Shaping a minibinder against a WXG100 family protein

The target was a WXG100 family type VII secretion protein from Microbacteriaceae, possibly a single domain of it.

Target sequence: MAGVIADPKDLRNVRSALDRCQKDIDRALAQVRGTLRSANWRDDRRVKFEKDLESLLGSIARFSKDADELKTYLGRKADELDRFLSN

Starting binder, 90 residues: MKKKEKSKKVLEEIIEDLEALKERFKKEMPGLGPDPESWPYYASLYLESPIDQLRPELDEDAPPVEAAFLAIKINVLDQIIELLEKAVEQ

In silico complex, binder last:
């Protein structure tokens, strides 16, 4: 039964793209935090922003955990396909 | 008084920088993907979904993986921008 079977290279390319996605998100967060730290922002608006941001960080952390598991899965699947195709 | 105006200017500068980052991401991934109007839906699926939702061989209607990752990055930046805009308005 023929399904869509990814080339091992395609699986590893998806892993690399996912890794870059995670790093790009981390860079954006670091940029926000760095600028806010230097801005000396200390009023009630900052307290509310940090509380709301904490919720978003939770979603990002869950995404990042799932992405790490997916990257591991993709690597193992690519290795399995390499061995299968080399026969 | 002037602290509030200085903070507002800094927040607006961050927003502007994040908008520019969004545009850079869009230019790095040419628009050969699925209908952009569906991207927010797929971004929410991939940001909150179990690992299986990112296996493209199981969903013939899903956008290409590159478009899905673009949508995720845009969605995260949009959420950060929204939080900053709320802070500016208060």
């Amino acid at each position: 039964m023929a399904g869509v079977i990814a080339d091992p290279k395609d699986l590893r390319n998806v892993r690399s793209a996912l890794d870059r996605c995670q790093k790009d998100i981390d860079r954006a967060l670091a940029q926000v935090r760095g600028t806010l730290r230097s801005a000396n922002w200390r009023d009630d608006r900052r307290v509310k922003f940090e509380k709301d941001l904490e919720s978003l960080l939770g979603s990002i952390a869950r995404f990042s955990k799932d992405a790490d598991e997916l990257k591991t899965y993709l690597g193992r699947k690519a290795d399995e396909l390499d061995r299968f195709l080399s026969n | 008084m002037k602290k509030k105006e200085k903070s507002k200017k800094v927040l607006e500068e961050i927003i502007e920088d994040l908008e520019a980052l969004k545009e850079r991401f869009k230019k790095e991934m040419p628009g050969l993907g699925p209908d952009p109007e569906s991207w927010p839906y797929y971004a929410s699926l991939y940001l909150e979904s179990p690992i299986d939702q990112l296996r493209p061989e199981l969903d013939e209607d899903a956008p290409p993986v590159e478009a899905a990752f673009l949508a995720i990055k845009i969605n995260v930046l949009d959420q950060i921008i929204e939080l900053l805009e709320k802070a500016v308005e208060q």

The site ran along the target's helices and the loop holding Trp41. It was largely hydrophobic, with Leu18, Ile25, Phe49 and Phe63 bordered by charged residues such as Asp24, Arg45 and Asp52. The binder met it mainly through its first and third helices. Every structure and change in binding described here was computed, and none was measured.

The first design changed binder leucine 54 to phenylalanine and leucine 77 to glutamine, and it was expected to be a weaker binder than the start. Leu54, in a loop, had rested against target Leu70, while Leu77, in the third helix, had grazed target Ala28. The new complex could not be placed reliably, so the contacts offered no explanation. The starting design was kept.

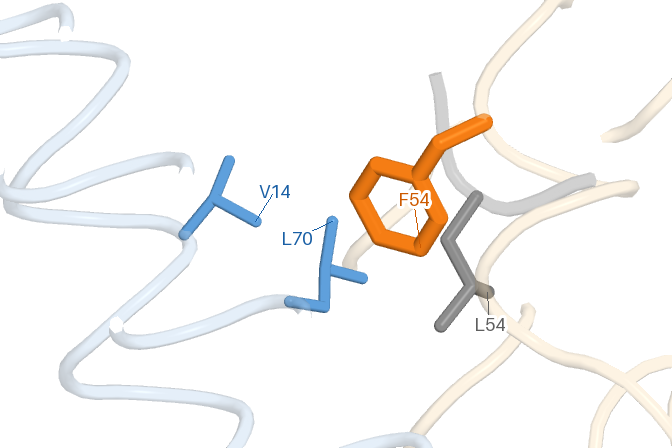
Binder leucine 54 to phenylalanine near target Val14 and Leu70, with the old side chain gray, the new one orange and target residues blue. In every panel, a dashed line is a polar contact in that particular model; a bond that most other predictions lack is treated as absent in the text.

With binder leucine 11 to phenylalanine and lysine 73 to tyrosine, the modelled interaction got weaker. Leu11, in the first helix, had touched target Trp41. Lys73, in the third, had lain against target Cys21 and formed a salt bridge with Asp24, which a neutral tyrosine cannot do. That loss was a possible cause, but the binding arrangement was too uncertain to tell, and neither mutation was kept.

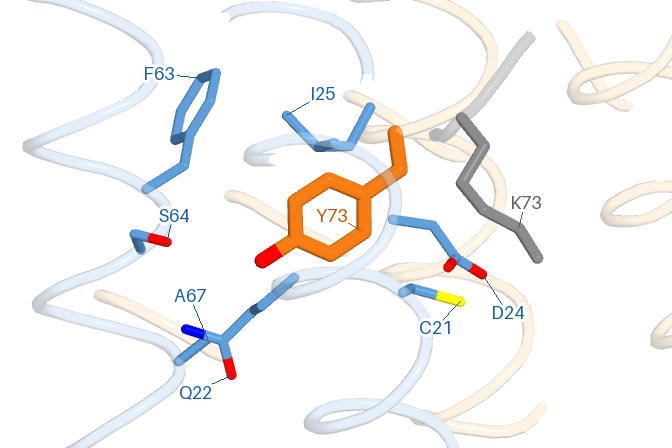
Binder lysine 73 to tyrosine, with target residues including Cys21, Asp24 and Ile25.

Binder leucine 84 to alanine, on its own, was expected to give a much stronger binder. This third-helix position touched target Phe49 both before and after, but its surroundings shifted. Binder Lys6 reached target Trp41, Ser7 hydrogen-bonded to target Asp43, and Lys4 made a backbone hydrogen bond with target Arg45. Meanwhile binder Leu11 and Ala87 left Trp41, and Leu83 left target Leu53. Perhaps leucine had been too bulky for the helices to settle comfortably. This became the best design so far.

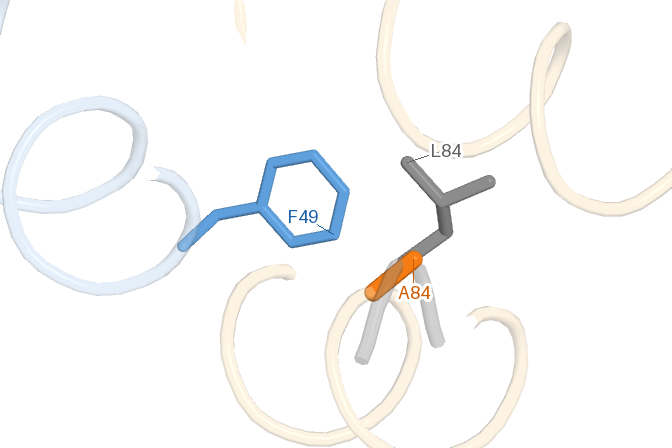
Binder leucine 84 to alanine beside target Phe49.

Changing binder valine 88 to threonine left the modelled interaction about the same. Near the end of the third helix, valine had made a backbone hydrogen bond with target Arg45, which threonine only brushed. That bond apparently mattered little, and valine stayed.

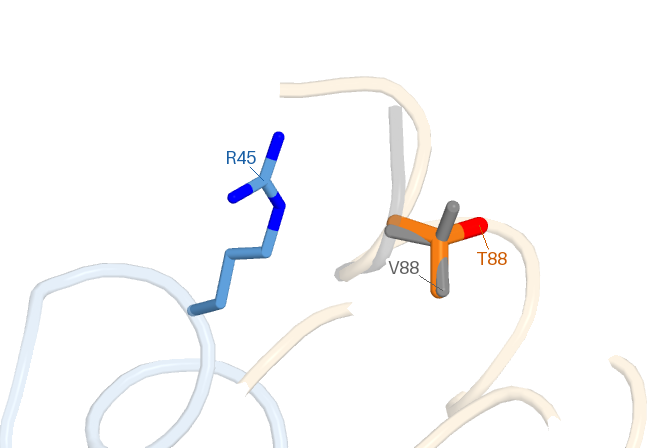
Binder valine 88 to threonine beside target Arg45.

Next came binder leucine 18 to tryptophan and phenylalanine 25 to asparagine, and the modelled interaction got much weaker. These first-helix residues had leaned on target Val32 and Asp24, respectively. No dependable complex emerged. Tryptophan may have crowded the interface, or asparagine may have removed useful nonpolar surface, and both were discarded.

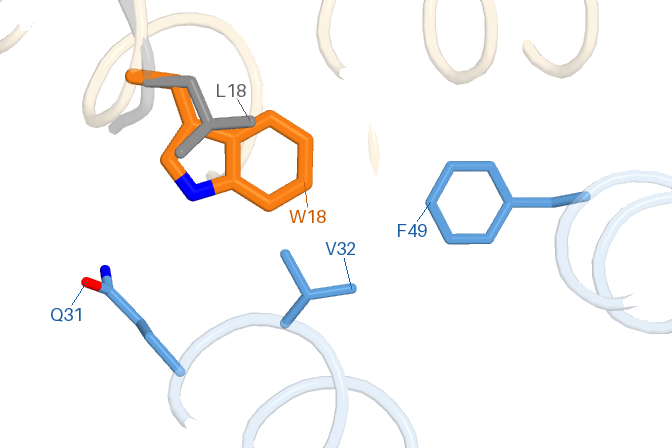
Binder leucine 18 to tryptophan among target Gln31, Val32 and Phe49.

A design with binder phenylalanine 69 to isoleucine and glutamine 90 to glutamate was expected to bind about as well as the best design so far. In the third helix, isoleucine held on to target Ala17, Leu18 and Cys21 but fell short of Val14. At the chain's end, position 90 traded contact with target Lys48 for a faint one with Arg45. Binder Glu28 gained a salt bridge with target Arg20, but binder Lys73 came near that same positive charge. Gains and losses may have cancelled, and the pair was not kept.

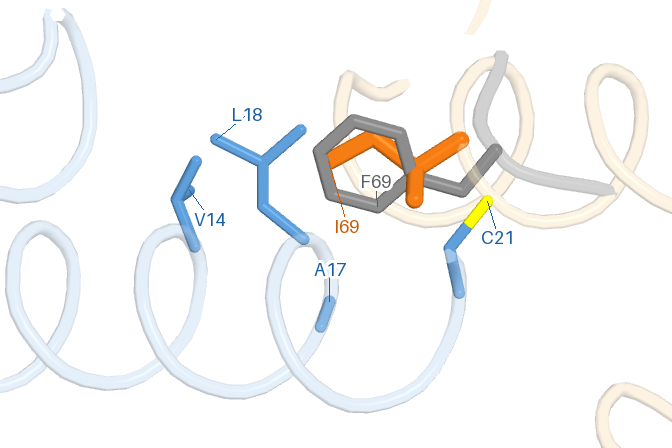
Binder phenylalanine 69 to isoleucine against target Val14, Ala17, Leu18 and Cys21.

Binder proline 30 to arginine with proline 50 to alanine was expected to make a much weaker binder. Both sat in loops, where Pro30 had no lasting target contact and Pro50 touched target Asp66. The variant had no trustworthy placement on the target. Proline restricts the backbone, so either mutation might have loosened a loop. Both prolines stayed.

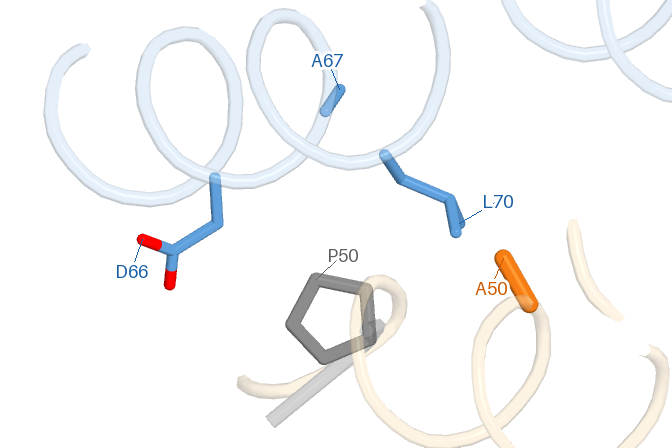
Binder proline 50 to alanine near target Asp66, Ala67 and Leu70, with the variant laid onto the earlier design's pose.

With binder aspartate 17 to asparagine and alanine 87 to tyrosine, the modelled interaction got stronger. In the first helix, position 17 lost its hydrogen bond to target Gln31. In the third, Tyr87 kept alanine's backbone hydrogen bond with target Arg45 and its contact with Phe49. It also lay along target Lys48 and hydrogen-bonded to that residue's backbone and to Asp52. Binder Leu11 returned to target Trp41, though the hydrogen bonds from binder Lys4 and Ser7 to Arg45 and Asp43 disappeared. A ring tipped with a hydroxyl suits such a mixed surface, but tyrosine's contribution was not isolated. Both mutations entered the best design so far.

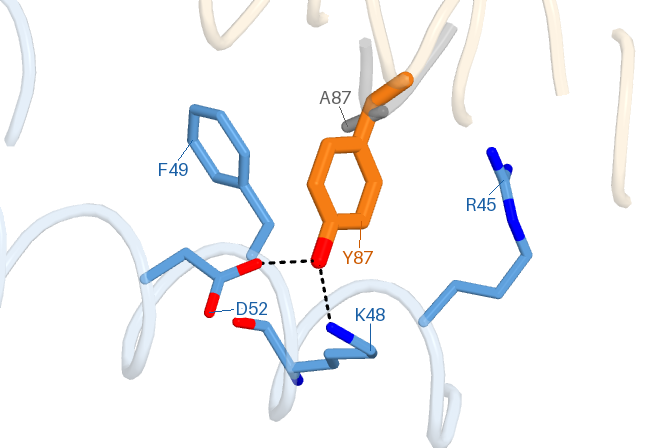
Binder alanine 87 to tyrosine among target Arg45, Lys48, Phe49 and Asp52.

Two loop mutations in the binder, arginine 55 to tyrosine and alanine 62 to lysine, made no real difference to the modelled interaction. Neither original residue had a persistent target contact. Tyr55 now reached target Leu11, Tyr73 and Lys77, while Lys62 stayed clear. The added contact brought no evident benefit, and neither mutation was carried forward.

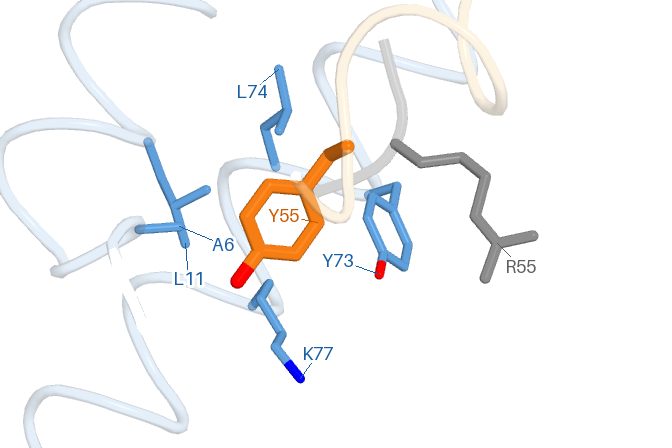
Binder arginine 55 to tyrosine, with target residues including Leu11, Tyr73 and Lys77.

The modelled interaction held steady with binder arginine 24 to glutamine and glutamate 66 to aspartate. Glutamine removed a first-helix positive charge from near target Arg27, while Asp66, in the third helix, skimmed target Ala17 and Arg20. Removing a repulsion can help, but this one may have been too exposed to water to matter. The pair was set aside.

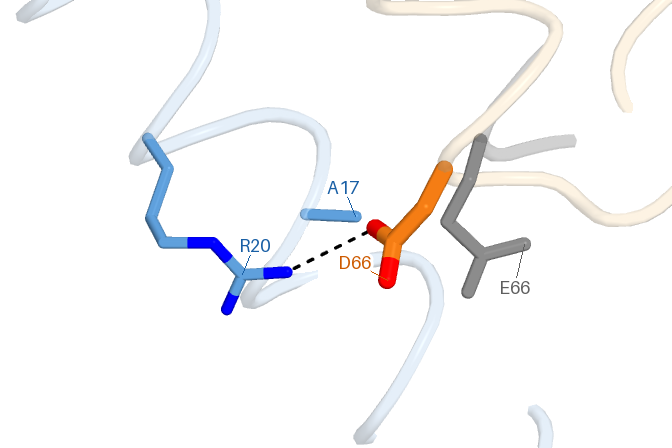
Binder glutamate 66 to aspartate near target Ala17 and Arg20.

Binder alanine 62 to lysine, tried alone, was expected to be neither stronger nor weaker. Neither side chain engaged the target from this loop, and alanine was retained. This suggested that Lys62 had not been masking a benefit from Tyr55.

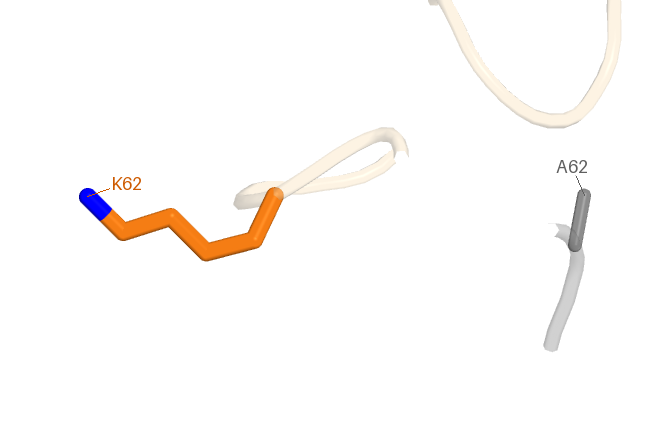
Binder alanine 62 to lysine, with the old binder laid onto the new pose and no target residue close enough to draw.

Combining binder glutamine 79 to serine with alanine 84 to isoleucine gave what was expected to be a weaker binder. In the third helix, serine still touched target Leu56, and isoleucine pressed on target Phe49, which alanine by now only grazed. Binder Phe69 gained contact with target Val14, but Ile80 lost target Leu53. As with leucine, bulk at 84 may have disturbed the helix's seating, although the serine could also have contributed. Neither was kept.

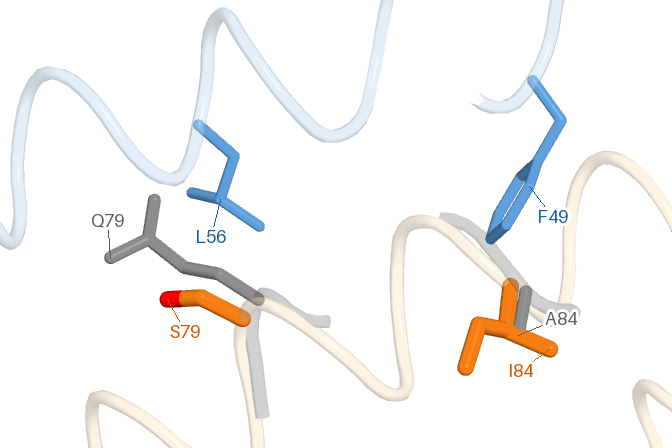
Binder glutamine 79 to serine and alanine 84 to isoleucine, with target Phe49 and Leu56.

Binder leucine 11 to phenylalanine and leucine 83 to lysine left the modelled interaction essentially unchanged. Phe11 kept target Trp41 and Phe49 and added Arg45. Lys83, in the third helix, preserved contact with target Phe49, Asp52 and Leu53, presumably using its long hydrocarbon stem. Binder Lys86 gained a salt bridge with Asp52, while Ser7 lost its contacts with Trp41 and Arg45. The mutations were not adopted, but Phe11 being tolerated here cast more suspicion on the earlier Tyr73.

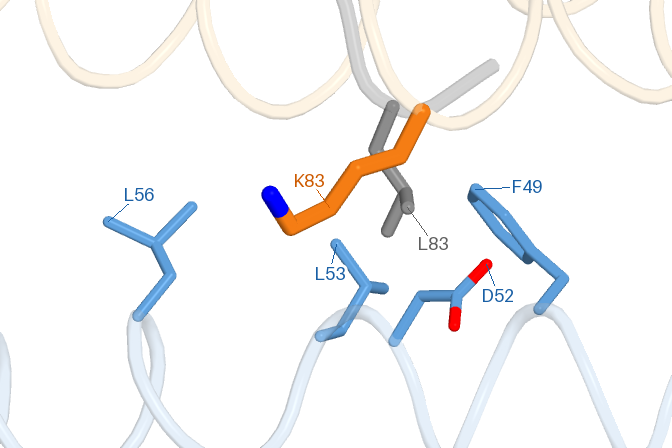
Binder leucine 83 to lysine among target Phe49, Asp52, Leu53 and Leu56.

When binder serine 7 to isoleucine was paired with proline 50 to valine, the modelled interaction got much weaker. In the first helix, isoleucine stayed against target Trp41 but lost serine's hydrogen bond to Arg45. Val50 left target Asp66 and only brushed Leu70, and binder Lys6 lost target Asn40. The lost bond or an altered loop could have been responsible, and both mutations were dropped.

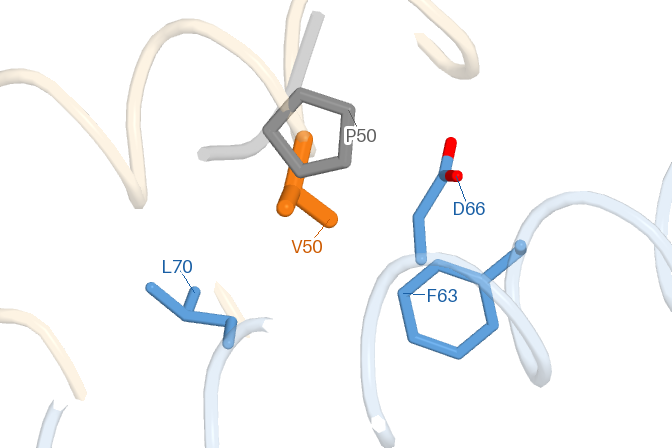
Binder proline 50 to valine near target Phe63, Asp66 and Leu70.

By itself, binder glutamate 66 to aspartate had no appreciable effect on the modelled interaction. Both acids made only glancing contact with target Ala17, so their length seemed unimportant. Glutamate remained.

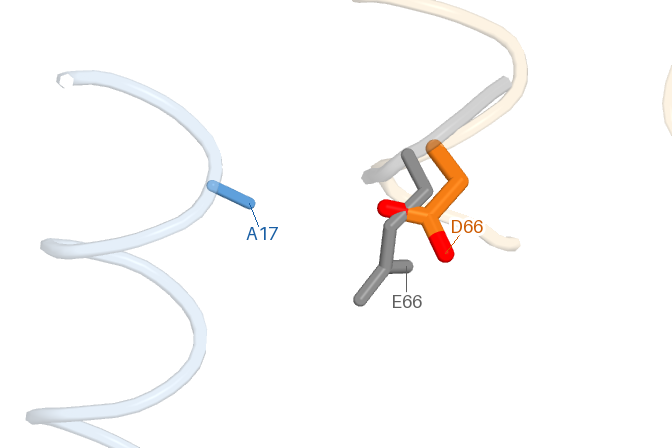
Binder glutamate 66 to aspartate beside target Ala17.

The design carrying binder arginine 24 to glutamine and lysine 73 to histidine was expected to be a weaker binder. His73 still met target Cys21, Asp24 and Ile25, but the salt bridge with Asp24 was gone. Gln24 made no stable target contact and had been tolerated earlier, so the shorter, mostly neutral histidine was the likelier cause. The best design so far was unchanged.

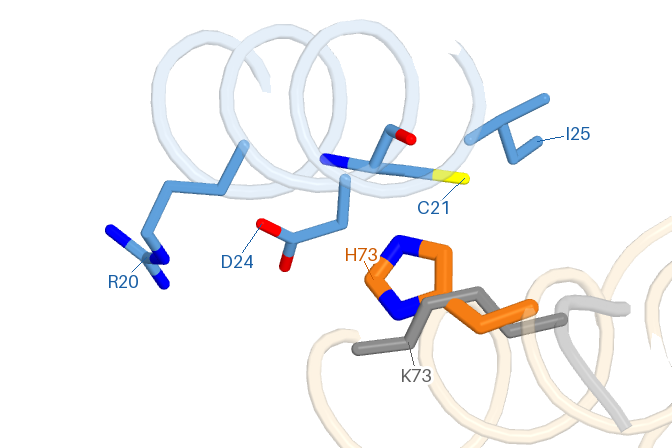
Binder lysine 73 to histidine among target Arg20, Cys21, Asp24 and Ile25.

With binder proline 50 to histidine and tyrosine 87 to glutamate, the modelled interaction got much weaker. His50 touched target Val14 instead of Asp66, and binder Leu47 lost target Phe63. Glu87 formed salt bridges with target Arg45 and Lys48, but gave up the contact with Phe49 and the hydrogen bonds to Asp52 and the Lys48 backbone. Exposed charge pairs may have been a poor substitute for the ring, though losing proline could also explain the result. Neither mutation was kept.

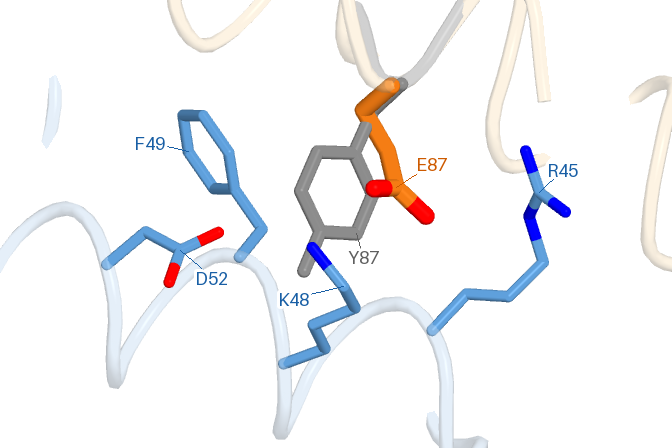
Binder tyrosine 87 to glutamate among target Arg45, Lys48, Phe49 and Asp52.

Binder serine 7 to methionine with isoleucine 51 to phenylalanine was expected to give a stronger binder. Met7 gave up the hydrogen bond to target Arg45 but lay against both Arg45 and Trp41, where a flexible nonpolar chain plausibly fitted well. In the loop, Phe51 lost isoleucine's contact with target Leu70. The contacts pointed to methionine, although it was never tried alone. They also suggested that the lost serine bond did not by itself explain the Ile7 design's outcome. Both mutations were kept.

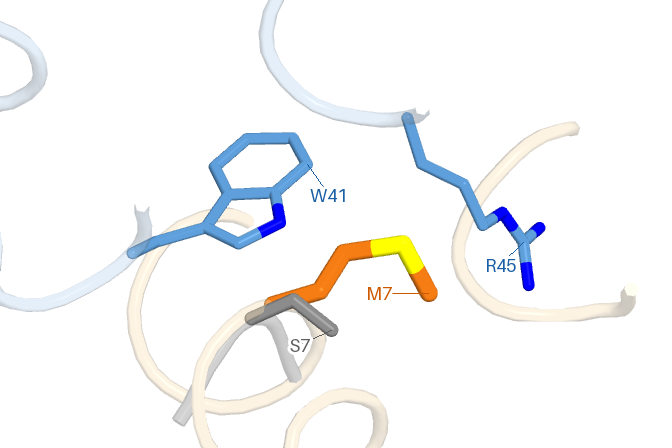
Binder serine 7 to methionine against target Trp41 and Arg45.

That design was the best overall, with a confidently modelled interface, and it was expected to be a much stronger binder than the start. It carried Met7, Asn17, Phe51, Ala84 and Tyr87.

Final sequence: MKKKEKMKKVLEEIIENLEALKERFKKEMPGLGPDPESWPYYASLYLESPFDQLRPELDEDAPPVEAAFLAIKINVLDQIIELAEKYVEQ

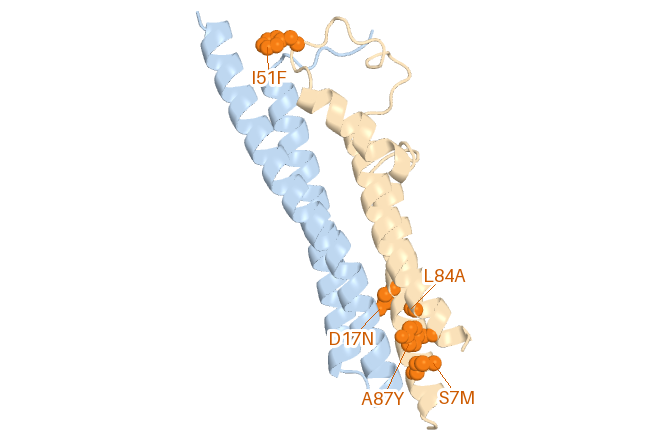
The final complex, with the target pale blue, the binder pale orange and side chains that differ from the start shown as orange spheres.

The predictions favored a largely nonpolar face built from two binder helices. On the first, Met7, Val10 and Leu11 gathered around target Trp41, while Ile14 and Leu18 covered target Val32. On the third, Phe69 met target Leu18 and Cys21, and Ile72, Val76, Ile80 and Leu83 followed target Phe63, Ile25, Leu53 and Phe49. Positions 11, 69 and 83 tolerated some substitution.

The clearest preference was for a small residue at binder position 84, beside target Phe49. Paired mutations also favored a long, positively charged side chain at 73 for target Asp24, and tyrosine at 87 to span target Lys48, Phe49 and Asp52. The predictions argued against bulk at 84, against trading Lys73 or Tyr87 away, and against replacing Pro50, whose every substitution, always with another mutation, gave a much weaker modelled interaction. Changes at peripheral binder positions such as 55, 62, 66 and 88 offered little.